# Redesigning a nanobody against an Enterobacteriaceae exclusion protein

The target, an exclusion protein or one domain of it: MASVFTPEQREELKARIIGLVHRNKRMTMSQLERATGAGWHTVRRCLVDVVACGDLYISGKYGVFVSEQAYQAWCKTLKKADPALGPEVT

The starting nanobody: QVQLVESGGGLVQAGDSLRLSCAASGRTDSIAAMGWFRQAPGKERERVASIIFEDGRLDYADSVKGRFTISRDNAKRTLYLQMNTLKPEDTAVYYCAAVTESLRMYWGQGTQVTVSS

Predicted complex (target, then binder):
């Protein structure tokens, strides 16, 4: 059973997703589903729109970021912190 | 899986027009949206215009609204950007982009547009 959103509800959900990613810096699909209460298909359609419009950036592996620059910066901190593929916290 | 090749860039004077083209190939049936982005020297890449394939919705950056027109030719799998009344601040590398139904994003190599005053 799929959720159906009106065009107005979809616009409101897109704005909410943008805000969530800005607050949290990085979010996965699962985190966005939980935070919004919307189903996977609905969140996916919203993300197509917001990525196409340049409002957010998506990495297929690491989730949704505020921008390509934010994603690249995040990747650099991963590689720098731990060559064994995880950040080291000191 | 999706290849994008831009063309149509060049050196023009303020007030001139240019038409950019983006030829898409590969698994183009999976594309959910396409758009044009640009990157000026020392700036982040910004969205210029986009089209959402599901309903044909168009979206434009405020800085180009009324001057640029995005369109596509489904028979040729080609995306266009008609750029009228060009200004020096439109100088940038212009990139074609596509996002798929599975949220994969593909980029062309870019085409340089230079607008002299």
């Amino acid at each position: 059973m799929a959720s159906v959103f009106t065009p107005e509800q979809r616009e409101e959900l897109k704005a909410r997703i943008i805000g969530l990613v800005h607050r949290n810096k990085r979010m996965t699909m699962s985190q966005l589903e939980r935070a919004t209460g919307a189903g996977w298909h609905t969140v996916r359609r919203c993300l197509v729109d917001v990525v196409a419009c340049g409002d957010l950036y998506i990495s297929g592996k690491y989730g949704v970021f505020v921008s390509e620059q934010a994603y690249q910066a995040w990747c650099k901190t991963l590689k720098k912190a731990d060559p064994a593929l995880g950040p080291e916290v000191t | 899986q999706v290849q994008l090749v831009e063309s149509g860039g060049g050196l023009v004077q303020a007030g001139d027009s240019l038409r950019l083209s983006c030829a898409a190939s590969g698994r183009t049936d999976s594309i959910a949206a396409m758009g044009w982005f640009r990157q000026a020297p020392g700036k982040e890449r910004e969205r210029v215009a986009s089209i959402i394939f599901e309903d044909g919705r168009l979206d434009y950056a405020d800085s180009v609204k009324g001057r640029f027109t995005i369109s596509r030719d489904n028979a040729k799998r080609t995306l266009y950007l008609q750029m009228n009344t060009l200004k020096p601040e439109d100088t940038a590398v212009y990139y074609c982009a596509a996002v798929t139904e599975s949220l994969r994003m593909y980029w062309g190599q870019g085409t340089q547009v230079t607008v002299s005053s």

The site centers on a helical stretch of the target, where charged Arg44, Arg45 and Asp49 lie beside hydrophobic Leu47, Val48, Val51 and Ala52. The nanobody meets it with its CDR loops and part of its framework.

Every structure and binding effect here is a model prediction, not an experimental finding. Numbering runs sequentially along each chain, with no antibody scheme. Substitutions are always in the binder, and each variant is compared with the baseline, the best design so far.

## Asp59 to Glu, Leu103 to Ile

Asp59 in CDR2 rests on target Cys53, and Leu103 in CDR3 on target Arg44, Leu47, Val48 and Ile58. Do these substitutions improve, impair or maintain binding?

They likely impair it. Glu59 keeps its contact, but Ile103 loses target Leu47 and Val48, perhaps because it branches closer to the backbone. Binder Arg47 also loses its hydrogen bond to the target's Cys53 backbone.

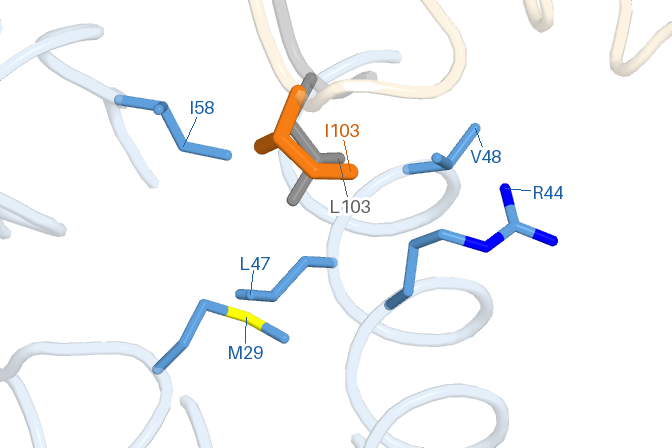
Leu103 to Ile near target Arg44, Leu47, Val48 and Ile58, with the old side chain gray, the new one orange and the target blue. These views use one predicted model apiece and draw its polar contacts as dashes; the description keeps to bonds found in a majority of the models.

## Ala32 to Met, Ala33 to Val

In CDR1, Ala32 sits against target Val48, while Ala33 grazes target Val48 and Ala52. What does enlarging both do?

It sharply impairs predicted binding. No reliable pose emerges, possibly for lack of room against the helix.

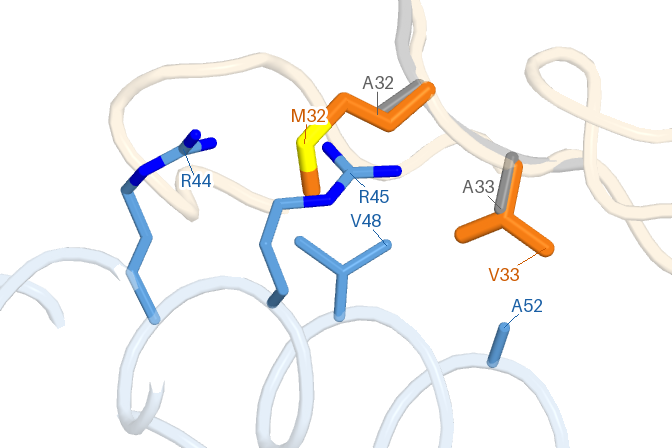
Ala32 to Met and Ala33 to Val, laid onto the baseline pose near target Val48 and Ala52.

## Ser50 to Thr, Glu101 to Asp

Ser50 in CDR2 touches target Ala52, and Glu101 in CDR3 forms salt bridges with target Arg44 and Arg45. Will the target be held less tightly?

Yes, the prediction is weaker binding. Thr50 keeps its contact, but Asp101 pairs only with target Arg44, probably because it is shorter.

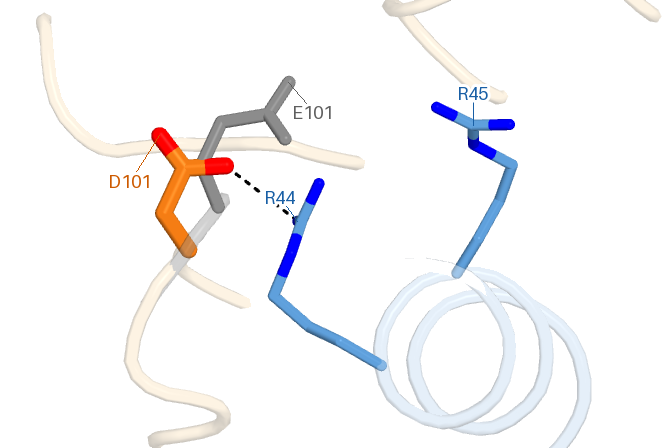
Glu101 to Asp beside target Arg44 and Arg45.

## Glu101 to Tyr, Leu103 to Ile

Glu101 bridges those two target arginines, and Leu103 fills the neighboring hydrophobic patch. Is this pair a help, a hindrance or neither?

A predicted hindrance. Tyr101 trades both salt bridges for a backbone hydrogen bond to target Arg44, and Ile103 again misses target Leu47. Either loss could be responsible.

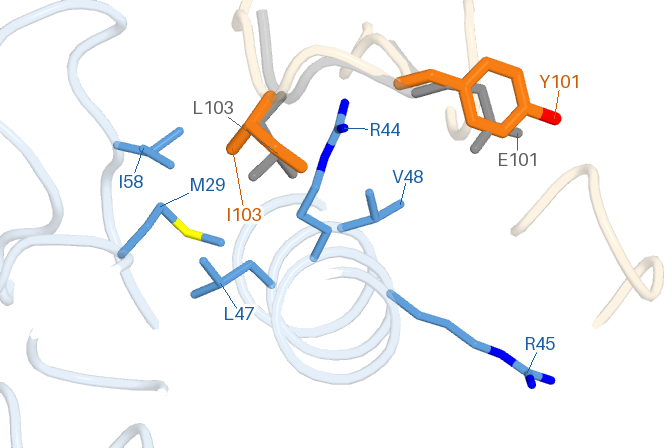
Glu101 to Tyr and Leu103 to Ile near target Arg44, Arg45 and Leu47.

## Ser50 to Glu, Leu103 to Phe

Ser50 lies against target Ala52, and Leu103 against target Leu47 and its neighbors. How does binding fare with larger side chains?

It likely suffers badly, and the pose becomes uncertain. A charge on a nonpolar surface or an oversized ring could each explain that.

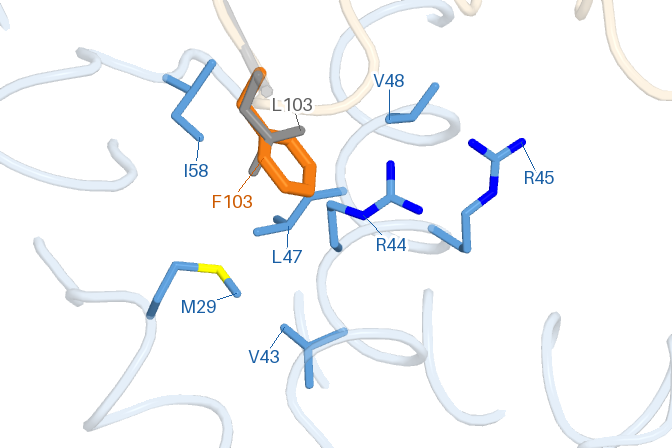
Leu103 to Phe, laid onto the baseline pose near target Arg44, Leu47, Val48 and Ile58.

## Ala32 to Val, Arg57 to Thr

Ala32 touches target Val48. Arg57 in CDR2 pairs with target Asp49 but sits near the target's positive Arg10 and Lys14. What happens to binding?

It is predicted to weaken. Val32 keeps its contact, while Thr57 sheds the salt bridge along with the repulsion. Framework contacts with target Cys53, Glu68 and Gln69 also diminish, perhaps outweighing new packing by binder Ile52 and Val99.

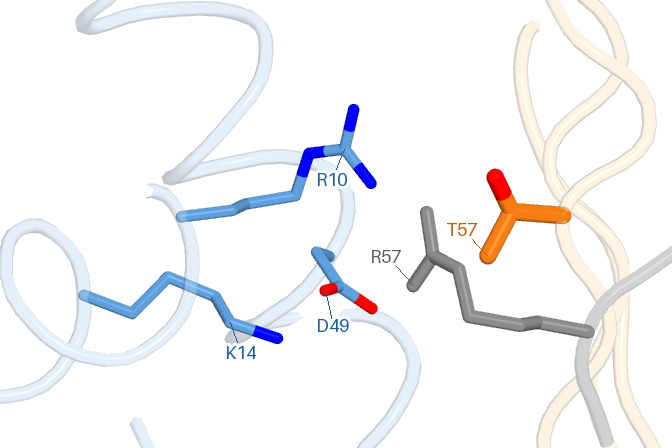
Arg57 to Thr near target Arg10, Lys14 and Asp49.

## Ile52 to Arg, Glu101 to Asp

Ile52 in CDR2 brushes target Asp49 and Ala52, while Glu101 pairs with target Arg44 and Arg45. Does the grip loosen?

Yes, greatly, in the prediction, with no dependable pose. Asp101 still allowed one alongside Thr50, so suspicion falls on the long, charged Arg52.

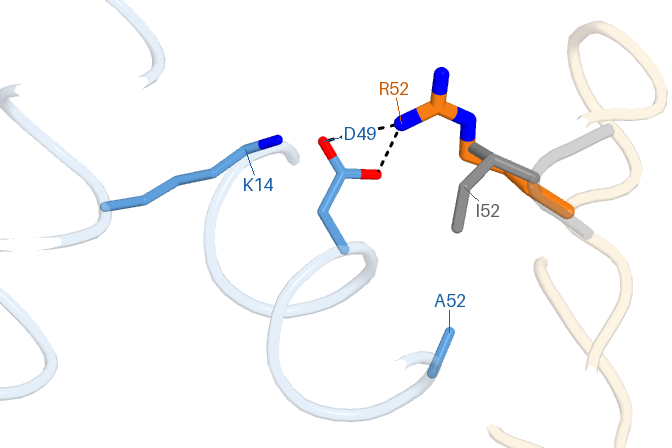
Ile52 to Arg near target Lys14, Asp49 and Ala52.

## Leu103 to Asp, Met105 to Val

Leu103 covers the target's hydrophobic patch, and Met105, also in CDR3, touches target Val51. Help or hindrance?

A large predicted hindrance, leaving the placement unresolved. Burying aspartate among hydrocarbons is probably costly, and valine has less reach than methionine.

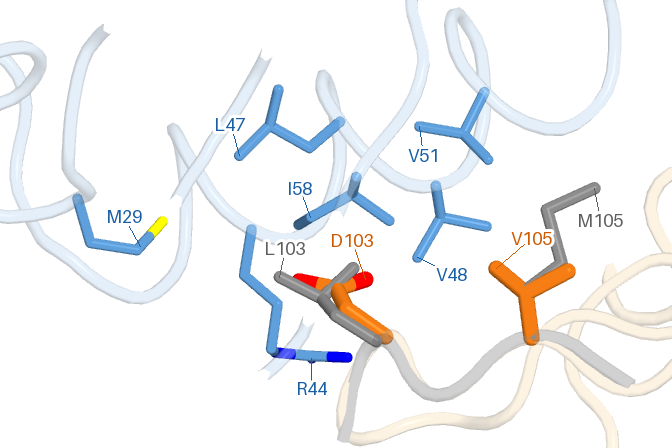
Leu103 to Asp and Met105 to Val, laid onto the baseline pose near target Leu47, Val48, Val51 and Ile58.

## Ala32 to Val, Glu54 to Leu

Ala32 meets target Val48, and Glu54 in CDR2 forms salt bridges with target Arg10 and Arg45. Is binding improved or impaired?

Likely much impaired, with no trustworthy pose. Val32 permitted one earlier, which points toward the loss of Glu54's charge.

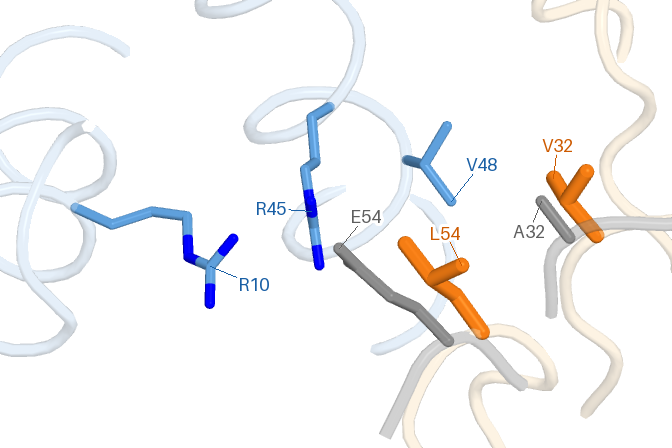
Ala32 to Val and Glu54 to Leu near target Arg10, Arg45 and Val48.

## Arg57 to Asp, Val99 to Gln

Arg57 pairs with target Asp49, while Val99 in CDR3 only skims target Val48, Val51 and Ala52. What do these substitutions do?

They severely impair predicted binding, and no clear pose remains. Asp57 may repel target Asp49, and polar Gln99 would face a nonpolar surface.

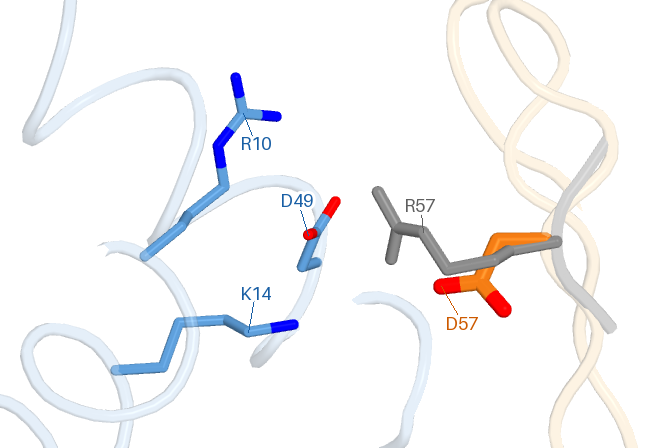
Arg57 to Asp, laid onto the baseline pose near target Arg10, Lys14 and Asp49.

## Gly56 to Asp, Val99 to Leu

Gly56 in CDR2 has no lasting target contact, and Val99 hardly reaches the helix. Will binding be less tight?

No, it is predicted to be tighter, and this becomes the baseline. Leu99 packs against target Val48 and Val51, while Asp56 stays clear. Leucine's extra reach plausibly closes a gap, although binder Leu103 and Met105 lose their contacts with those valines.

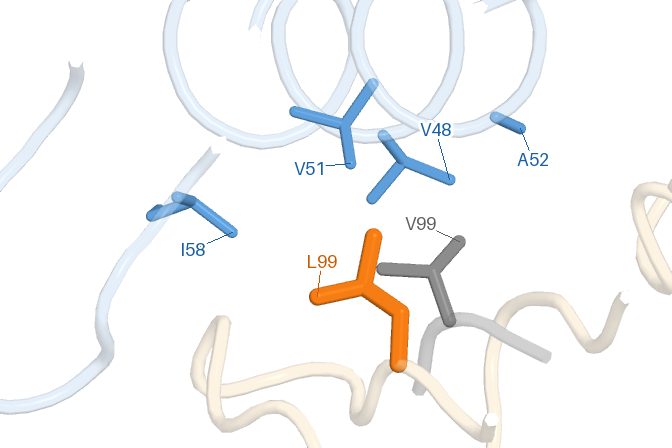
Val99 to Leu beside target Val48, Val51 and Ala52.

## Ser50 to Asn, Phe53 to Val

Ser50 now both touches target Ala52 and hydrogen-bonds to its backbone. Phe53 in CDR2 makes no steady contact. What is the verdict?

A predicted help, so both substitutions join the baseline. Asn50 keeps the packing without the hydrogen bond, Val53 stays off the target, and binder Met105 regains target Val51. With other contacts lost, the interface does not readily explain the gain.

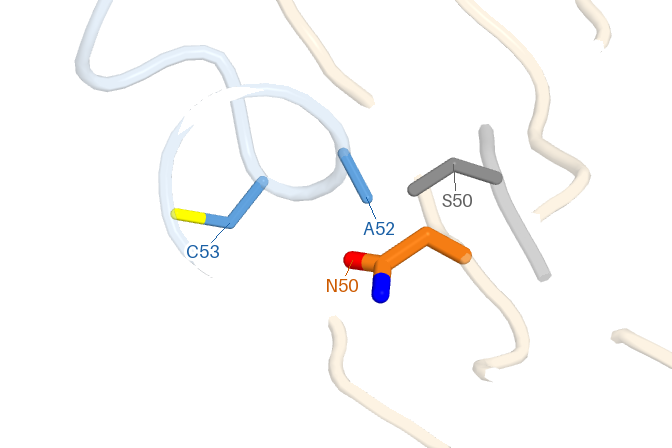
Ser50 to Asn beside target Ala52 and Cys53.

## Asn50 to Ser, Leu99 to Val

Asn50 touches target Ala52, and Leu99 target Val48 and Val51. Does restoring the starting residues improve or impair binding?

It likely impairs it greatly. Ser50 still touches the alanine, but Val99 only grazes the valines. That supports a longer side chain at 99, without isolating its effect.

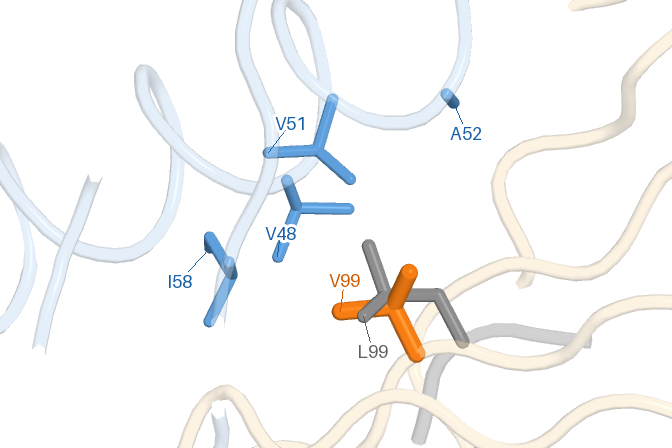
Leu99 to Val beside target Val48 and Val51.

## Asp55 to Asn, Arg57 to Trp

Asp55 in CDR2 pairs with target Arg45. Arg57 lies near that same arginine and pairs with target Asp49. What does neutralizing both do?

It weakens predicted binding substantially. Neither replacement keeps a steady contact, suggesting that the two salt bridges are worth more than relief from repulsion.

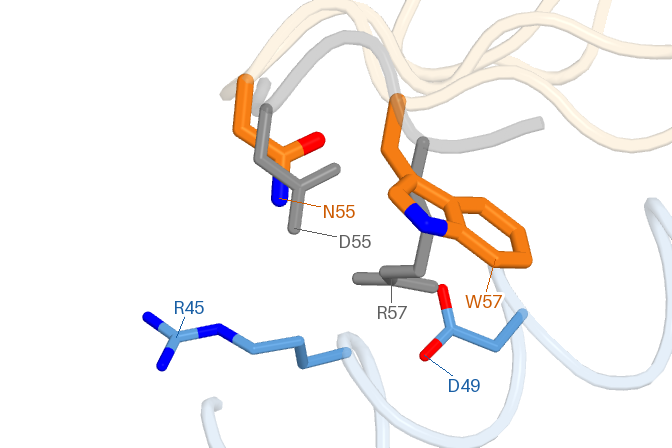
Asp55 to Asn and Arg57 to Trp near target Arg45 and Asp49.

## Glu54 to His, Leu103 to Phe

Glu54 pairs with target Arg45, and Leu103 now contacts target Met29, Arg44, Leu47 and Ile58. Will the hold weaken?

Yes, the predicted drop is large. His54 touches target Arg45 without a salt bridge, and Phe103 swaps target Met29 for Val48. The lost charge pair is a plausible cause, though the ring may also fit poorly.

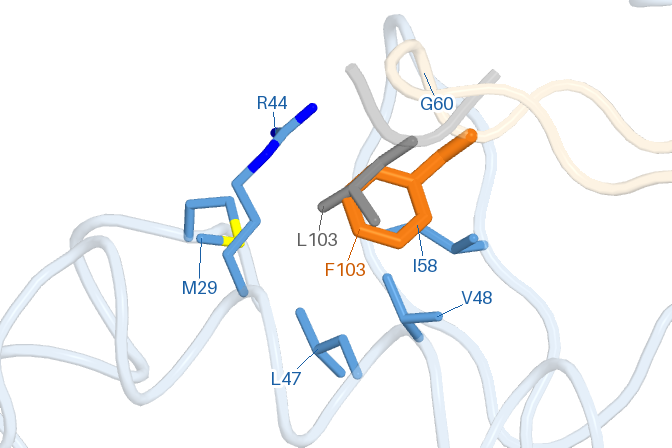
Leu103 to Phe among target Met29, Arg44, Leu47, Val48 and Ile58.

## Glu54 to Asp, Arg57 to Lys

Glu54 and Arg57 pair with target Arg45 and Asp49, respectively. Do substitutions that preserve their charges help or hinder?

They are predicted to hinder. Both salt bridges disappear, suggesting that reach and geometry matter alongside charge.

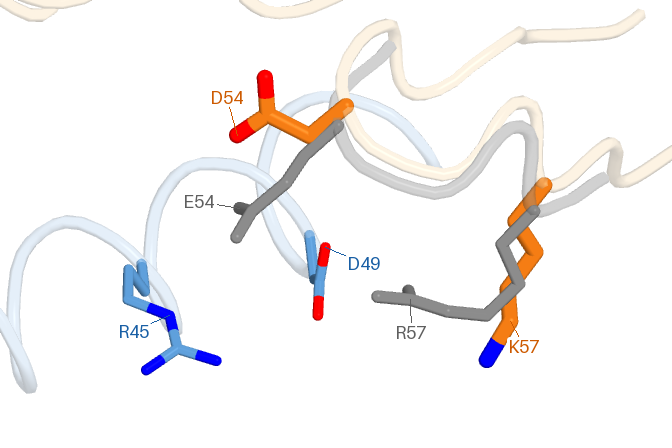
Glu54 to Asp and Arg57 to Lys near target Arg45 and Asp49.

## Glu101 to Pro, Arg104 to Glu

Glu101 now pairs only with target Arg44, and Arg104 in CDR3 rests on target Gly60. How does binding respond?

It likely improves, giving a new baseline. Pro101 makes a backbone hydrogen bond to target Arg44, which gains binder Glu54 as a salt-bridge partner. Glu104 has no steady contact. Proline may stiffen the loop, and removing Arg104 may suit this positive surface, but the effects cannot be separated.

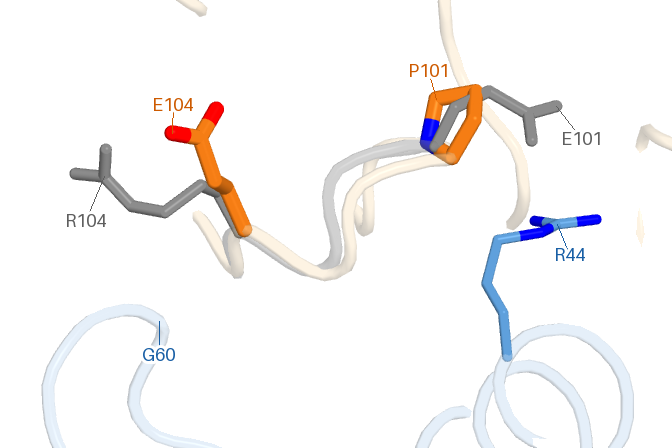
Glu101 to Pro and Arg104 to Glu near target Arg44 and Gly60.

## Ile52 to Pro, Glu54 to Gln

Ile52 sits against target Val48, and Glu54 bridges target Arg44 and Arg45. What becomes of binding?

It is predicted to fall steeply, with no convincing pose. Glutamine cannot form salt bridges, and proline may distort CDR2.

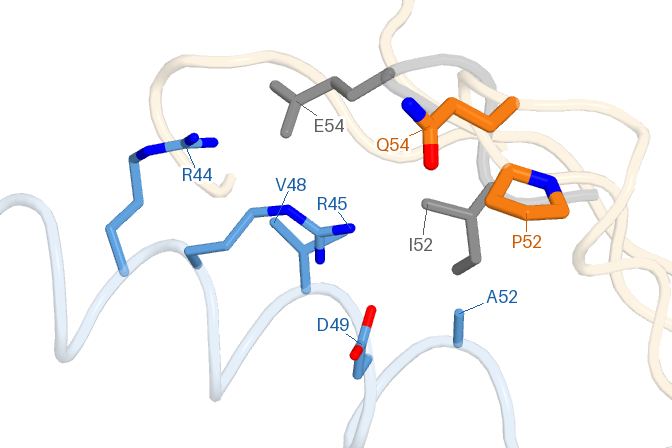
Ile52 to Pro and Glu54 to Gln, laid onto the baseline pose near target Arg44, Arg45 and Val48.

## What this target wants

The best design carries Asn50, Val53, Asp56, Leu99, Pro101 and Glu104. Its interface is modelled with confidence, and it is predicted to bind far better than the start.

Its sequence: QVQLVESGGGLVQAGDSLRLSCAASGRTDSIAAMGWFRQAPGKERERVANIIVEDDRLDYADSVKGRFTISRDNAKRTLYLQMNTLKPEDTAVYYCAALTPSLEMYWGQGTQVTVSS

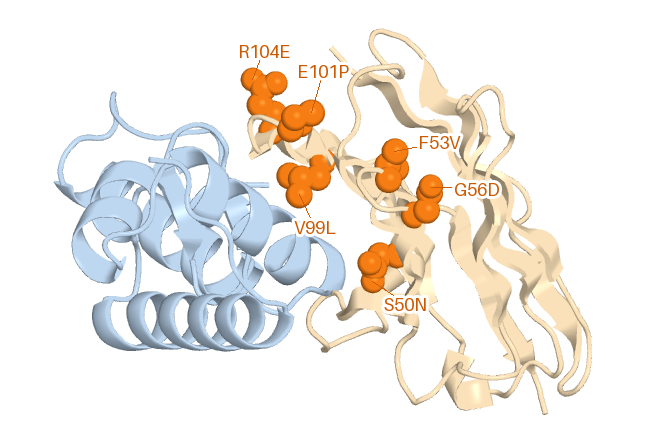
The final complex, with the target pale blue, the binder pale orange and side chains that differ from the start as orange spheres.

Because substitutions came in pairs, preferences at single positions are inferences. The predictions favor a hydrophobic center, with binder Leu99, Ile52, Met105 and a small Ala32 covering target Val48 and Val51, and Leu103 against target Met29, Arg44, Leu47 and Ile58.

Around it, they favor well-placed charges: binder Glu54 and Asp55 toward the target's Arg44–Arg45 pair, and Arg57 toward target Asp49. Position 101 can give up its charge, as it does when proline accompanies Glu104. Binder Asn50 meets target Ala52, and the unchanged framework contacts target Cys53, Gly54, Glu68 and Gln69.

The predictions argue against crowding CDR1, putting charges on the hydrophobic patch, and replacing Glu54, Arg57 or Leu103, even with close chemical relatives.